# Reading an antibody interface on MazF3

The only tryptophan of the mRNA interferase MazF3 lies on a strand, near loops rich in threonine and acidic residues. These strands and loops form the site for an antibody Fv, with heavy chain HC and light chain LC.

Target sequence: MKRGEIRWYRFKAPDKKRPVLILTRDSMLEYLGEVTVAPLTSTIRDIPSEVLLTKPDGMPTECAINCDHIQTVSKGNIGSVITILSPEKLQAVRAAVMFALNL

Starting antibody: VH: QVQLVQSGAEVKKPGASVKVSCKASGYTSTTSPTNWMRQAPGQGLEWMGWIYRYSGETTYADKFQGRVTFTLDTSISTAYMELSRLRSDDTAVYYCARTAYIDDEFIEGMAIWGQGTLVTVSS VL: DVVMTQSPLSLPVTLGQPASISCRSSQSLQWFEDKDYLHWYLQKPGQSPQLLIYLASNRVSGVPDRFSGSGSGTDFTLKISRVEAEDVGVYYCMQSLQSPRTFGQGTKLEIK

Predicted structure:
Amino acid sequence: MKRGEIRWYRFKAPDKKRPVLILTRDSMLEYLGEVTVAPLTSTIRDIPSEVLLTKPDGMPTECAINCDHIQTVSKGNIGSVITILSPEKLQAVRAAVMFALNL
Amino acid sequence: QVQLVQSGAEVKKPGASVKVSCKASGYTSTTSPTNWMRQAPGQGLEWMGWIYRYSGETTYADKFQGRVTFTLDTSISTAYMELSRLRSDDTAVYYCARTAYIDDEFIEGMAIWGQGTLVTVSS
Amino acid sequence: DVVMTQSPLSLPVTLGQPASISCRSSQSLQWFEDKDYLHWYLQKPGQSPQLLIYLASNRVSGVPDRFSGSGSGTDFTLKISRVEAEDVGVYYCMQSLQSPRTFGQGTKLEIK
Repeated sequence: MKRGEIRWYRFKAPDKKRPVLILTRDSMLEYLGEVTVAPLTSTIRDIPSEVLLTKPDGMPTECAINCDHIQTVSKGNIGSVITILSPEKLQAVRAAVMFALNL
Repeated sequence: QVQLVQSGAEVKKPGASVKVSCKASGYTSTTSPTNWMRQAPGQGLEWMGWIYRYSGETTYADKFQGRVTFTLDTSISTAYMELSRLRSDDTAVYYCARTAYIDDEFIEGMAIWGQGTLVTVSS
Repeated sequence: DVVMTQSPLSLPVTLGQPASISCRSSQSLQWFEDKDYLHWYLQKPGQSPQLLIYLASNRVSGVPDRFSGSGSGTDFTLKISRVEAEDVGVYYCMQSLQSPRTFGQGTKLEIK
């Protein structure tokens, strides 16, 4: 597991999965029982706290990383990798997180 | 209330280019990608692509790849569609459209449409 | 590309009678969310399309309650409980799950 990976996350019933972006820094991922993530959505609102992902990013269709809904989740509920973000998209995520948190 | 106002009808010769504008006016959130569609006379609707406003990222339908360019001028709330190397089968009404909020709910689908721009390509 | 297939393509209806339009997609319009990314539009003669139904079953504010949408996955239906003269036009379904976004061929509703 590495920062910048898009992985499946199992959330509460009924057996739903959602892609999430791993945000927690690599140096602590092995040691932490929880990780900070941003969920993905197929609802694209084109707002500064979202980052667009497309087929070239390794997604099967267009979707957005929703940085307004950053949360900490149990590492045990994080499943398989879908793709890993490019440095350019990670930079866009940094900007979106800063916007969402007014940093 | 948001309105999309498009530029006027144009007549072009084969091989020329056309640039259609789409200006958001009224009270606007400006928070959705601008979609572009066209409709040939007597035909159905065809999606050409969209432009993501904050990043400027574009997606073009394969049919138009290499001939169409979407741009934005955010200072005047205007999106542009430019189609080059025009052919007679490019004769159509061209539309811009966006999603919207209605009654504080984000409405999926394209709730706001421009009035359309007729582009006629004839020799 | 996701192919959207409408039936019928021509729909003559007597005023006051019900009408039903079918839309089938070549792929499920759900992915990881419990939403169907399927929308219905009406294009009245000489006008731009107007959104009637979004996400399969949600009526846009201001659309009369005689319009209803149903279905999920690949099969969707638009129903008009009692057709009025103002309902004349071409109806389109459209999917917004994948690029390119795609429309059905259209269903022309006419008063006979």

All structures and binding outcomes here are computational estimates, and none has been measured. Numbering is sequential along each chain. Antibody residues carry HC or LC, and unprefixed residues belong to the target.

At the start, CDR-H2 meets the loop around D46, CDR-H3 lies against T43 and R45, CDR-L1 reaches W8 and the stretch around S42, and CDR-L3 faces T61 and E62. Each step alters the template, the best design so far, and is compared with it.

## The S42 loop and its neighbours

Step 1 makes LC E33L, and predicted binding is reduced. The glutamate in CDR-L1 hydrogen-bonds to T41 and the S42 backbone. Leucine has no polar group to offer and finds no lasting partner, and the bond from LC K35 to T43 also disappears. This spot seems to suit a polar side chain.

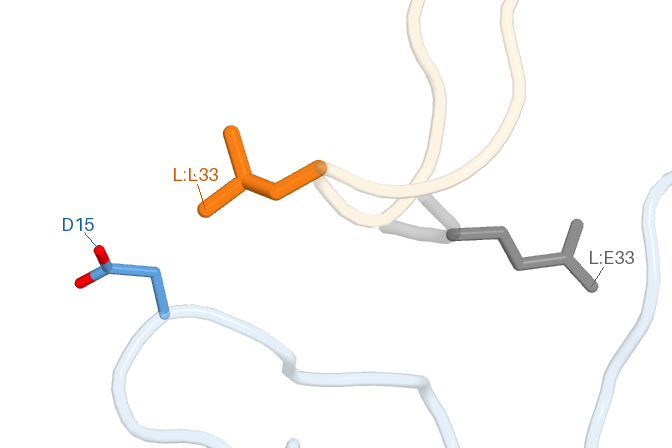
LC E33L near target D15, with the old binder laid onto the new pose, the old side chain gray, the new one orange and the target blue. The close-ups each come from a single predicted structure, whose polar contacts are dashed; the discussion ignores those that don't recur across predictions.

Step 2, LC Y37K, ranks better and becomes the template. Tyrosine rests against S42 and hydrogen-bonds to T43. Lysine stays against S42 but bonds to both its side chain and its backbone, plausibly because a flexible amine can reach both oxygens. Nearby, LC W31 trades C63 for W8 and M59.

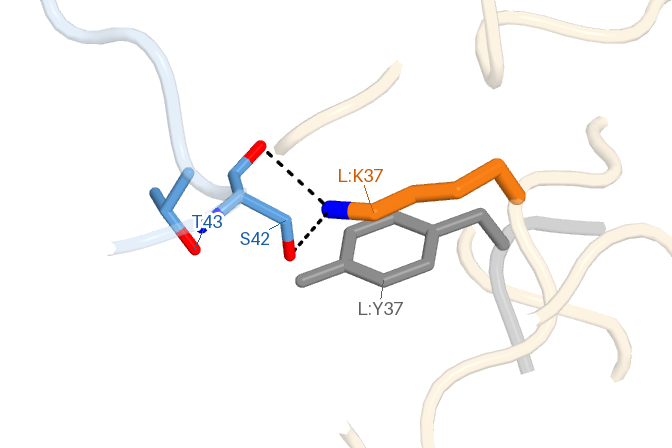
LC Y37K beside target S42 and T43.

In step 3, LC E33D + LC L97F + LC Q98V is predicted to boost binding, and all three changes are carried forward. The shorter aspartate keeps a hydrogen bond to S42, giving up the template's R18 salt bridge and S42 backbone bond. In CDR-L3, valine loses glutamine's bond to K55. Where leucine meets only T61, phenylalanine covers P60 too, and its backbone bonds to T61 and E62. That makes LC F97 the likeliest contributor, although its effect is not isolated.

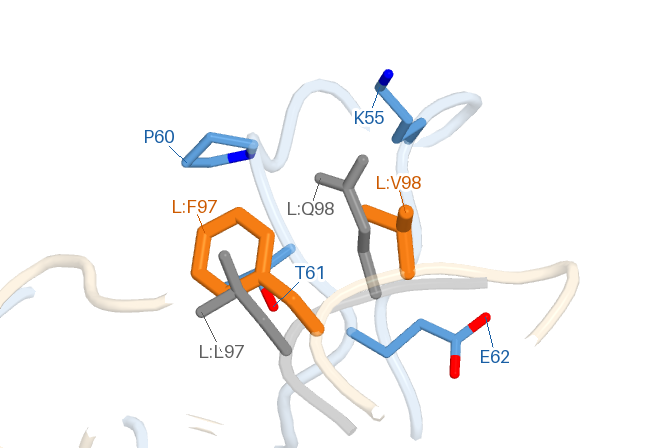
LC L97F + LC Q98V with target K55, P60, T61 and E62.

## The loop from S42 to P48

Step 4 combines HC T31E + LC D34Q + LC K37S and ranks far worse. In CDR-H1, glutamate exchanges threonine's bond to the D46 backbone for contact with I47. LC Q34 gives up only a glancing touch on K16, while serine appears too short to keep the lysine's bonds to S42. Either loss of hydrogen bonding could matter.

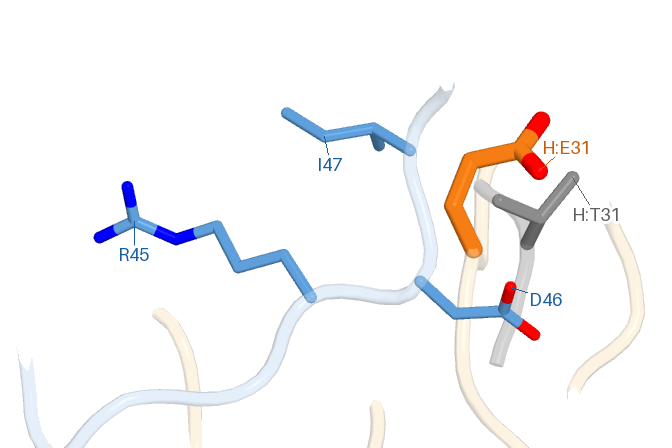
HC T31E beside target R45, D46 and I47.

With HC Y54M + LC K35A + LC K37S in step 5, predicted binding is sharply reduced. Methionine extends the contact with P48 to D46 and I47, but the small replacements for the lysines release T43 and S42. The pose shifts, and LC W31 leaves W8, M59 and P60. LC K37S is shared with step 4, which makes it a suspect.

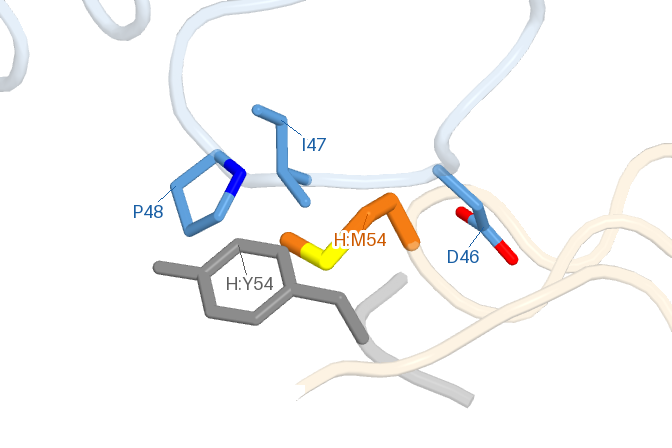
HC Y54M with target D46, I47 and P48.

## Around the acidic residues E62 and D46

Step 6, HC E108P + LC V98Q + LC R101Y, leaves predicted binding essentially unchanged, so the template stays. Proline removes a CDR-H3 hydrogen bond to T43, while glutamine adds one to the P60 backbone. Tyrosine replaces arginine's salt bridge to E62 with a hydrogen bond and close packing, and HC W50 gains contacts with L52, T54 and E62. Gains and losses may cancel.

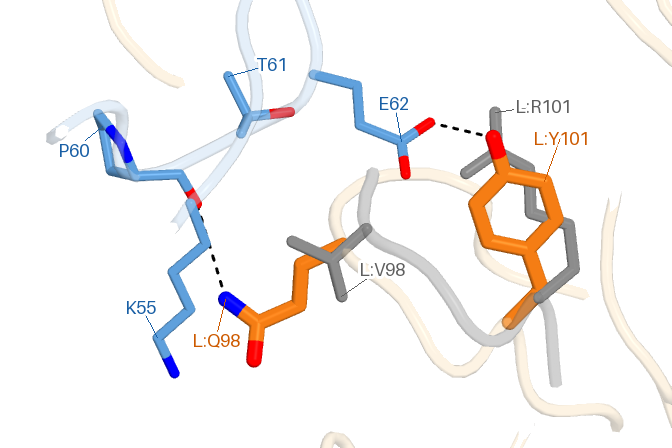
LC V98Q + LC R101Y among target K55, P60, T61 and E62.

Step 7 makes HC Y54F alone and ranks about the same, so it is not kept. Both rings lie against P48, and the bond to D46 comes from the antibody backbone. The tyrosine hydroxyl therefore looks dispensable.

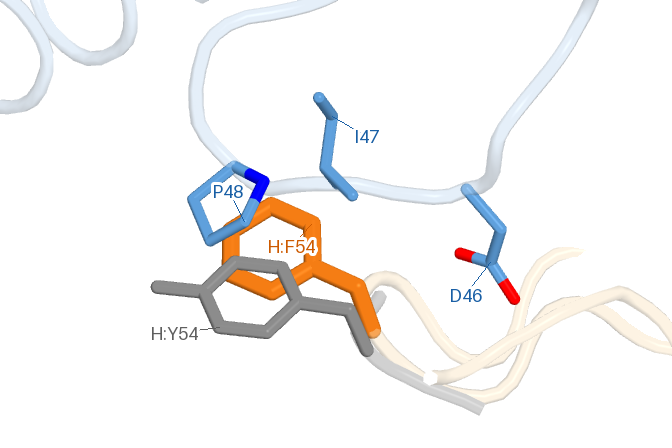
HC Y54F beside target D46, I47 and P48.

In step 8, HC Y52H + LC K37Y + LC F97T is predicted to impair binding severely. Histidine gains a hydrogen bond to D46 but loses tyrosine's contact with I44. LC Y37 bonds to S42 and T43 yet misses the S42 backbone, undoing the favourable change of step 2. Threonine only grazes T61, where phenylalanine engages P60 through E62. The cost may be spread over all three sites.

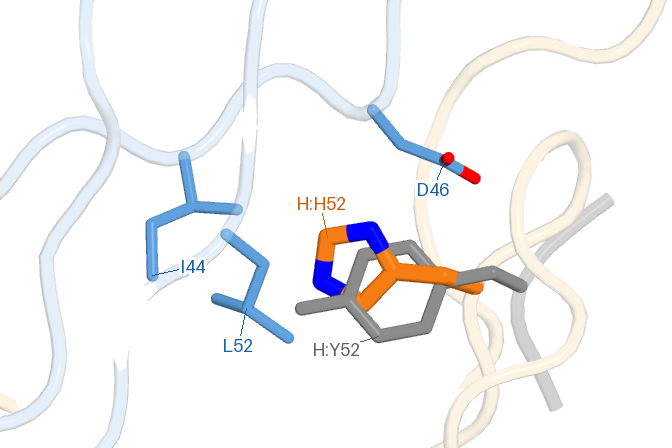
HC Y52H with target I44, D46 and L52.

Step 9, LC S99F, ranks worse. Serine bonds to E62 through both its backbone and its hydroxyl. Phenylalanine keeps the backbone bond and settles against T54 and E62, but its ring cannot replace the hydroxyl. The carboxylate apparently gains more from a small donor here than from added nonpolar surface.

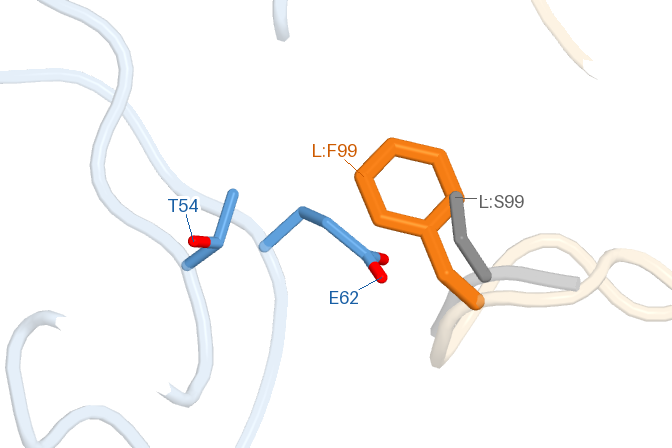
LC S99F beside target T54 and E62.

Step 10 introduces HC Y54F + LC K35N + LC F97R, and predicted binding is greatly reduced. HC F54 adds contact with D46 and I47 and is neutral alone, which points to the LC changes. Asparagine loses the bond to T43. Arginine still meets T61 but gives up P60 and the backbone bonds to T61 and E62, and LC S99 loses its backbone bond to E62 as well.

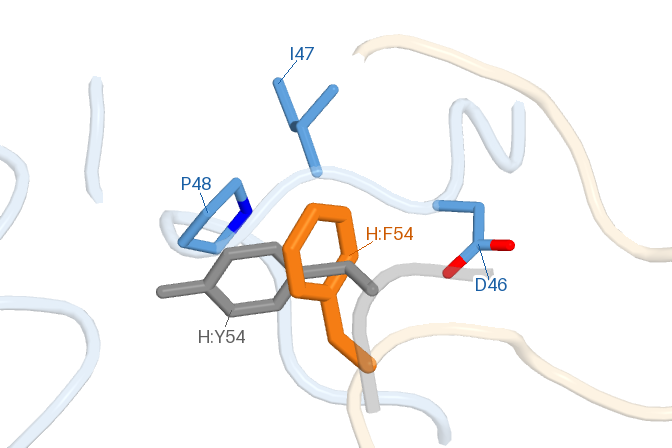
HC Y54F with target D46, I47 and P48.

## The W8 patch and the P48 edge

Step 11, HC Y54M + LC W31Y + LC F32Y, is predicted to diminish binding. Methionine again spreads over D46 to P48. LC W31 bridges W8 and P19 to the stretch from M59 to T61, whereas its replacement sits by T41, S42 and C63. LC Y32 retains W8 and P19 but loses R18 and T41, and the backbone bonds of LC F97 vanish. Rearrangement of this aromatic cluster is a plausible cause.

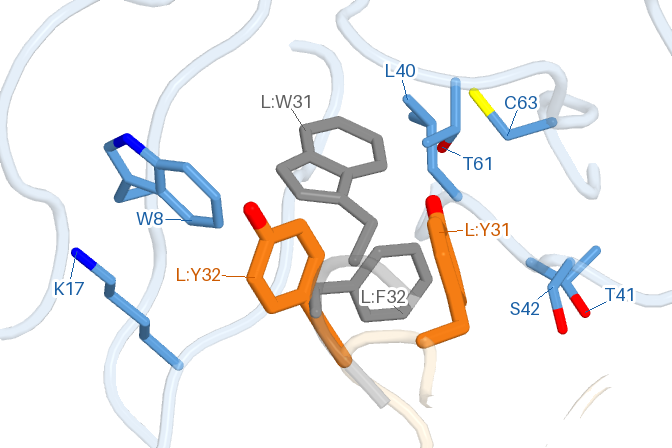
LC W31Y + LC F32Y among target W8, T41, S42, T61 and C63.

In step 12, HC Y54W + LC W31F + LC V98K ranks worse. HC W54 keeps the tyrosine's contacts, and lysine leans on T61, which valine only brushes. LC F31 holds T61 but leaves W8, P19, M59 and P60 for S42 and C63. LC F97 again loses its backbone bonds, which may explain the decline without showing which change causes it.

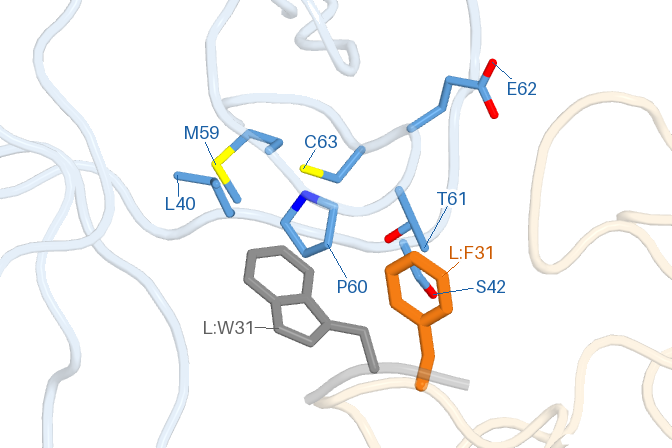
LC W31F with target S42 and the stretch from M59 to C63.

Step 13 brings HC R53V + HC Y54F + LC R101Y, and predicted binding is improved, making this the template. Valine preserves the backbone bond to D46. Phenylalanine loses its own but lies across D46, I47 and P48. LC Y101 swaps the E62 salt bridge for a hydrogen bond and packing, while HC W50 gains L52 and HC E57 pairs with K89. Since HC Y54F is neutral alone, the benefit probably involves the other changes or the combination.

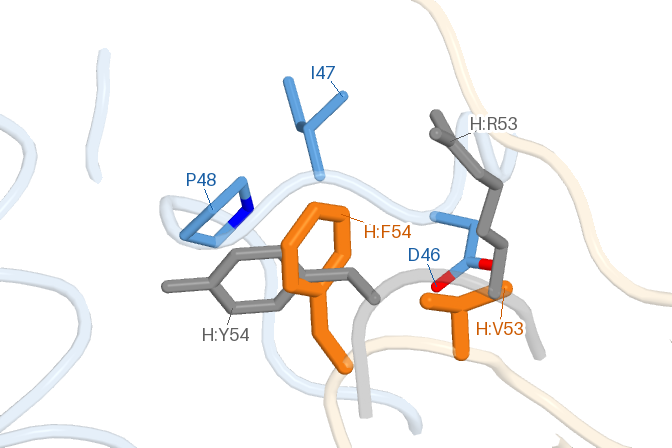
HC R53V + HC Y54F beside target D46, I47 and P48.

Step 14 makes LC W31F alone, with predicted binding about unchanged, and the template keeps tryptophan. Phenylalanine reaches the same partners: W8, P19, M59, P60 and T61. The smaller ring can evidently serve here, so its displacement in step 12 seems to depend on the surrounding sequence.

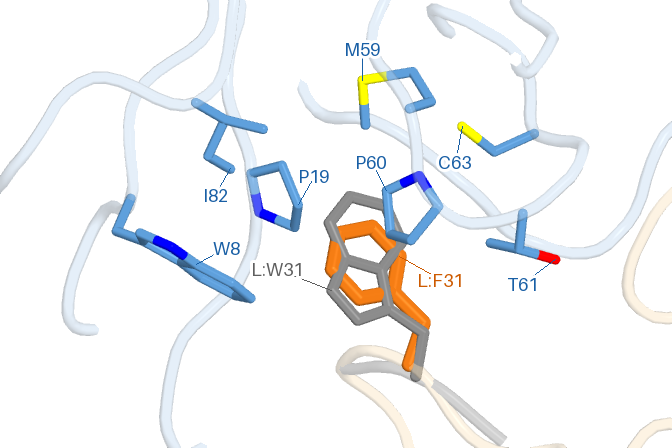
LC W31F among target W8, P19, M59, P60 and T61.

## Across the T61 and S42 loops

Step 15, HC W50N + LC F97R + LC Y101W, ranks far worse. Asparagine loses the tryptophan's contacts with L52 and T54, and both HC N50 and LC W101 merely skim E62, where their predecessors hydrogen-bond to it. Arginine retains only the backbone bond to T61. HC Y52 picks up a bond to E62, apparently too little to replace the dismantled surroundings of that glutamate.

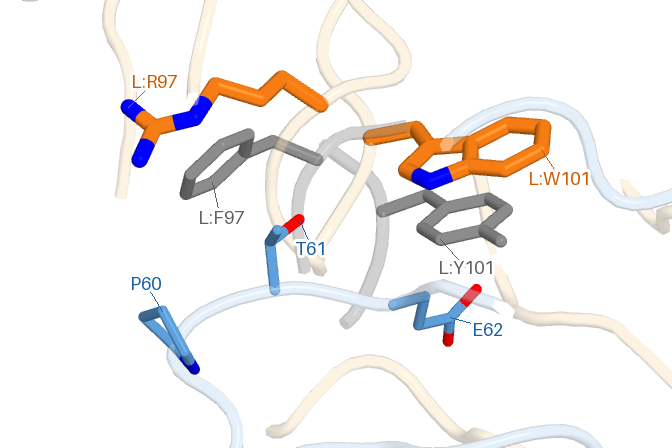
LC F97R + LC Y101W with target P60, T61 and E62.

In step 16, HC E57Y + LC K35L + LC F97L is predicted to diminish binding greatly. Tyrosine touches L52 but turns the K89 salt bridge into a hydrogen bond. LC L35 cannot bond to T43 as lysine does, and LC L97 loses P60 and the backbone bond to T61. Lost polar pairing and reduced cover of the proline could both contribute.

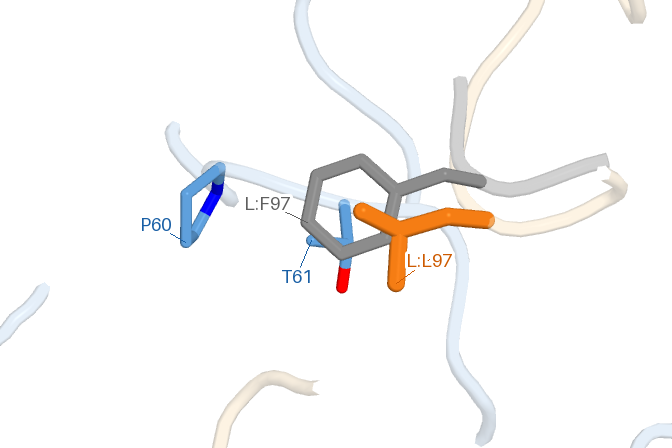
LC F97L beside target P60 and T61.

Step 17 makes HC F54R + LC D33S + LC K37Y and ranks far worse. The changes replace the ring lying over D46 to P48 and the side chains that hydrogen-bond to S42. The variant cannot be placed reliably on the target, so there are no new contacts to explain the result.

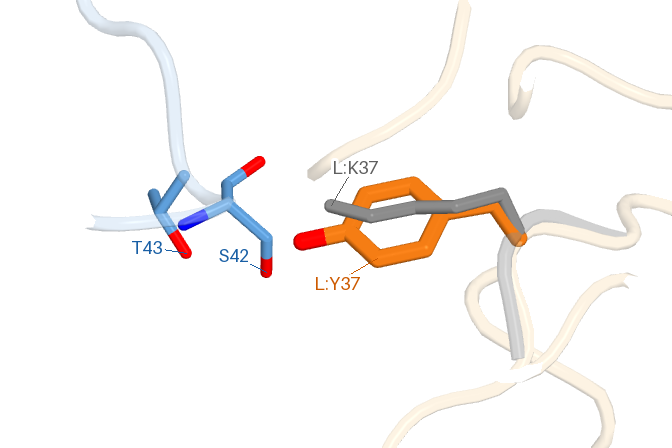
LC K37Y near target S42 and T43, with the variant laid onto the earlier design's pose.

With HC Y52A + LC F32W + LC D33Y in step 18, predicted binding is strongly reduced. Alanine abandons I44 and scarcely reaches D46 and L52. The larger LC W32 adds L40 and S42, while LC Y33 rests on S42 and bonds to T61 instead. LC K37 loses its bond to the S42 side chain, and HC F54 slips off D46 and I47. Extra bulk in CDR-L1 does not seem to offset these losses.

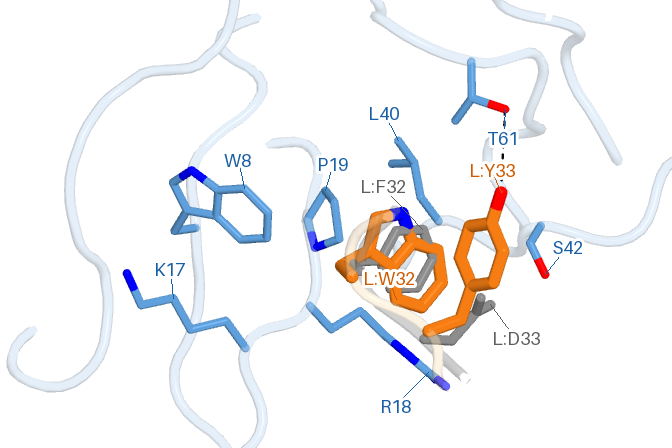
LC F32W + LC D33Y among target W8, R18, P19, L40, S42 and T61.

## The whole interface

The best design overall is the template from step 13, which ranks far better than the start and has a confidently predicted interface. It carries HC R53V + HC Y54F + LC E33D + LC Y37K + LC L97F + LC Q98V + LC R101Y.

Final antibody: VH: QVQLVQSGAEVKKPGASVKVSCKASGYTSTTSPTNWMRQAPGQGLEWMGWIYVFSGETTYADKFQGRVTFTLDTSISTAYMELSRLRSDDTAVYYCARTAYIDDEFIEGMAIWGQGTLVTVSS VL: DVVMTQSPLSLPVTLGQPASISCRSSQSLQWFDDKDKLHWYLQKPGQSPQLLIYLASNRVSGVPDRFSGSGSGTDFTLKISRVEAEDVGVYYCMQSFVSPYTFGQGTKLEIK

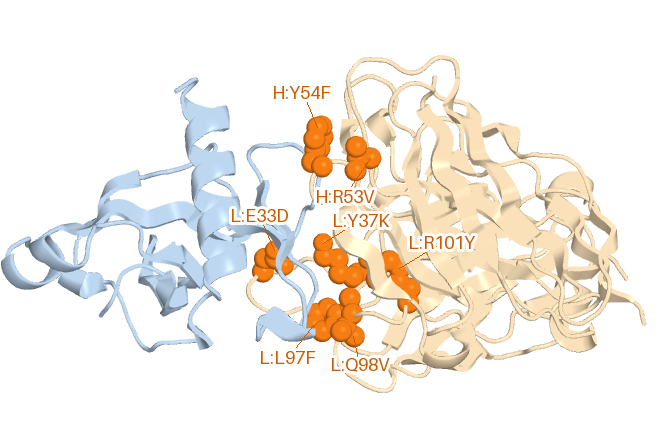
The final complex, with the target pale blue, the binder pale orange and side chains that differ from the start as orange spheres.

At S42 and T43, the predictions favour polar side chains with enough reach to form hydrogen bonds. Lysine at LC 37 has the clearest support, since it improves the ranking on its own. LC D33, LC K35 and HC E108 complete this network, although one combination loses HC E108 without a net cost.

Along P60 to E62, they favour aromatic packing together with hydrogen bonds: phenylalanine at LC 97, a small hydroxyl at LC 99, tryptophan at HC 50 and tyrosine at LC 101, where arginine also serves. The W8 and P19 patch takes aromatic rings at LC 31 and LC 32, with tryptophan and phenylalanine ranking alike at LC 31 in the final design. Around D46, the favoured arrangement has rings at HC 52 and HC 54 and a backbone bond from HC 53, with HC E57 paired to K89 nearby.

The clearest things to avoid are nonpolar replacements for hydrogen-bonding side chains, as with leucine at LC 33 and phenylalanine at LC 99. Every variant that gives up LC K35, LC K37, LC F97 or HC Y52 also ranks far worse. Those results all come from combined changes, so the predictions favour keeping these residues without establishing what each is worth alone.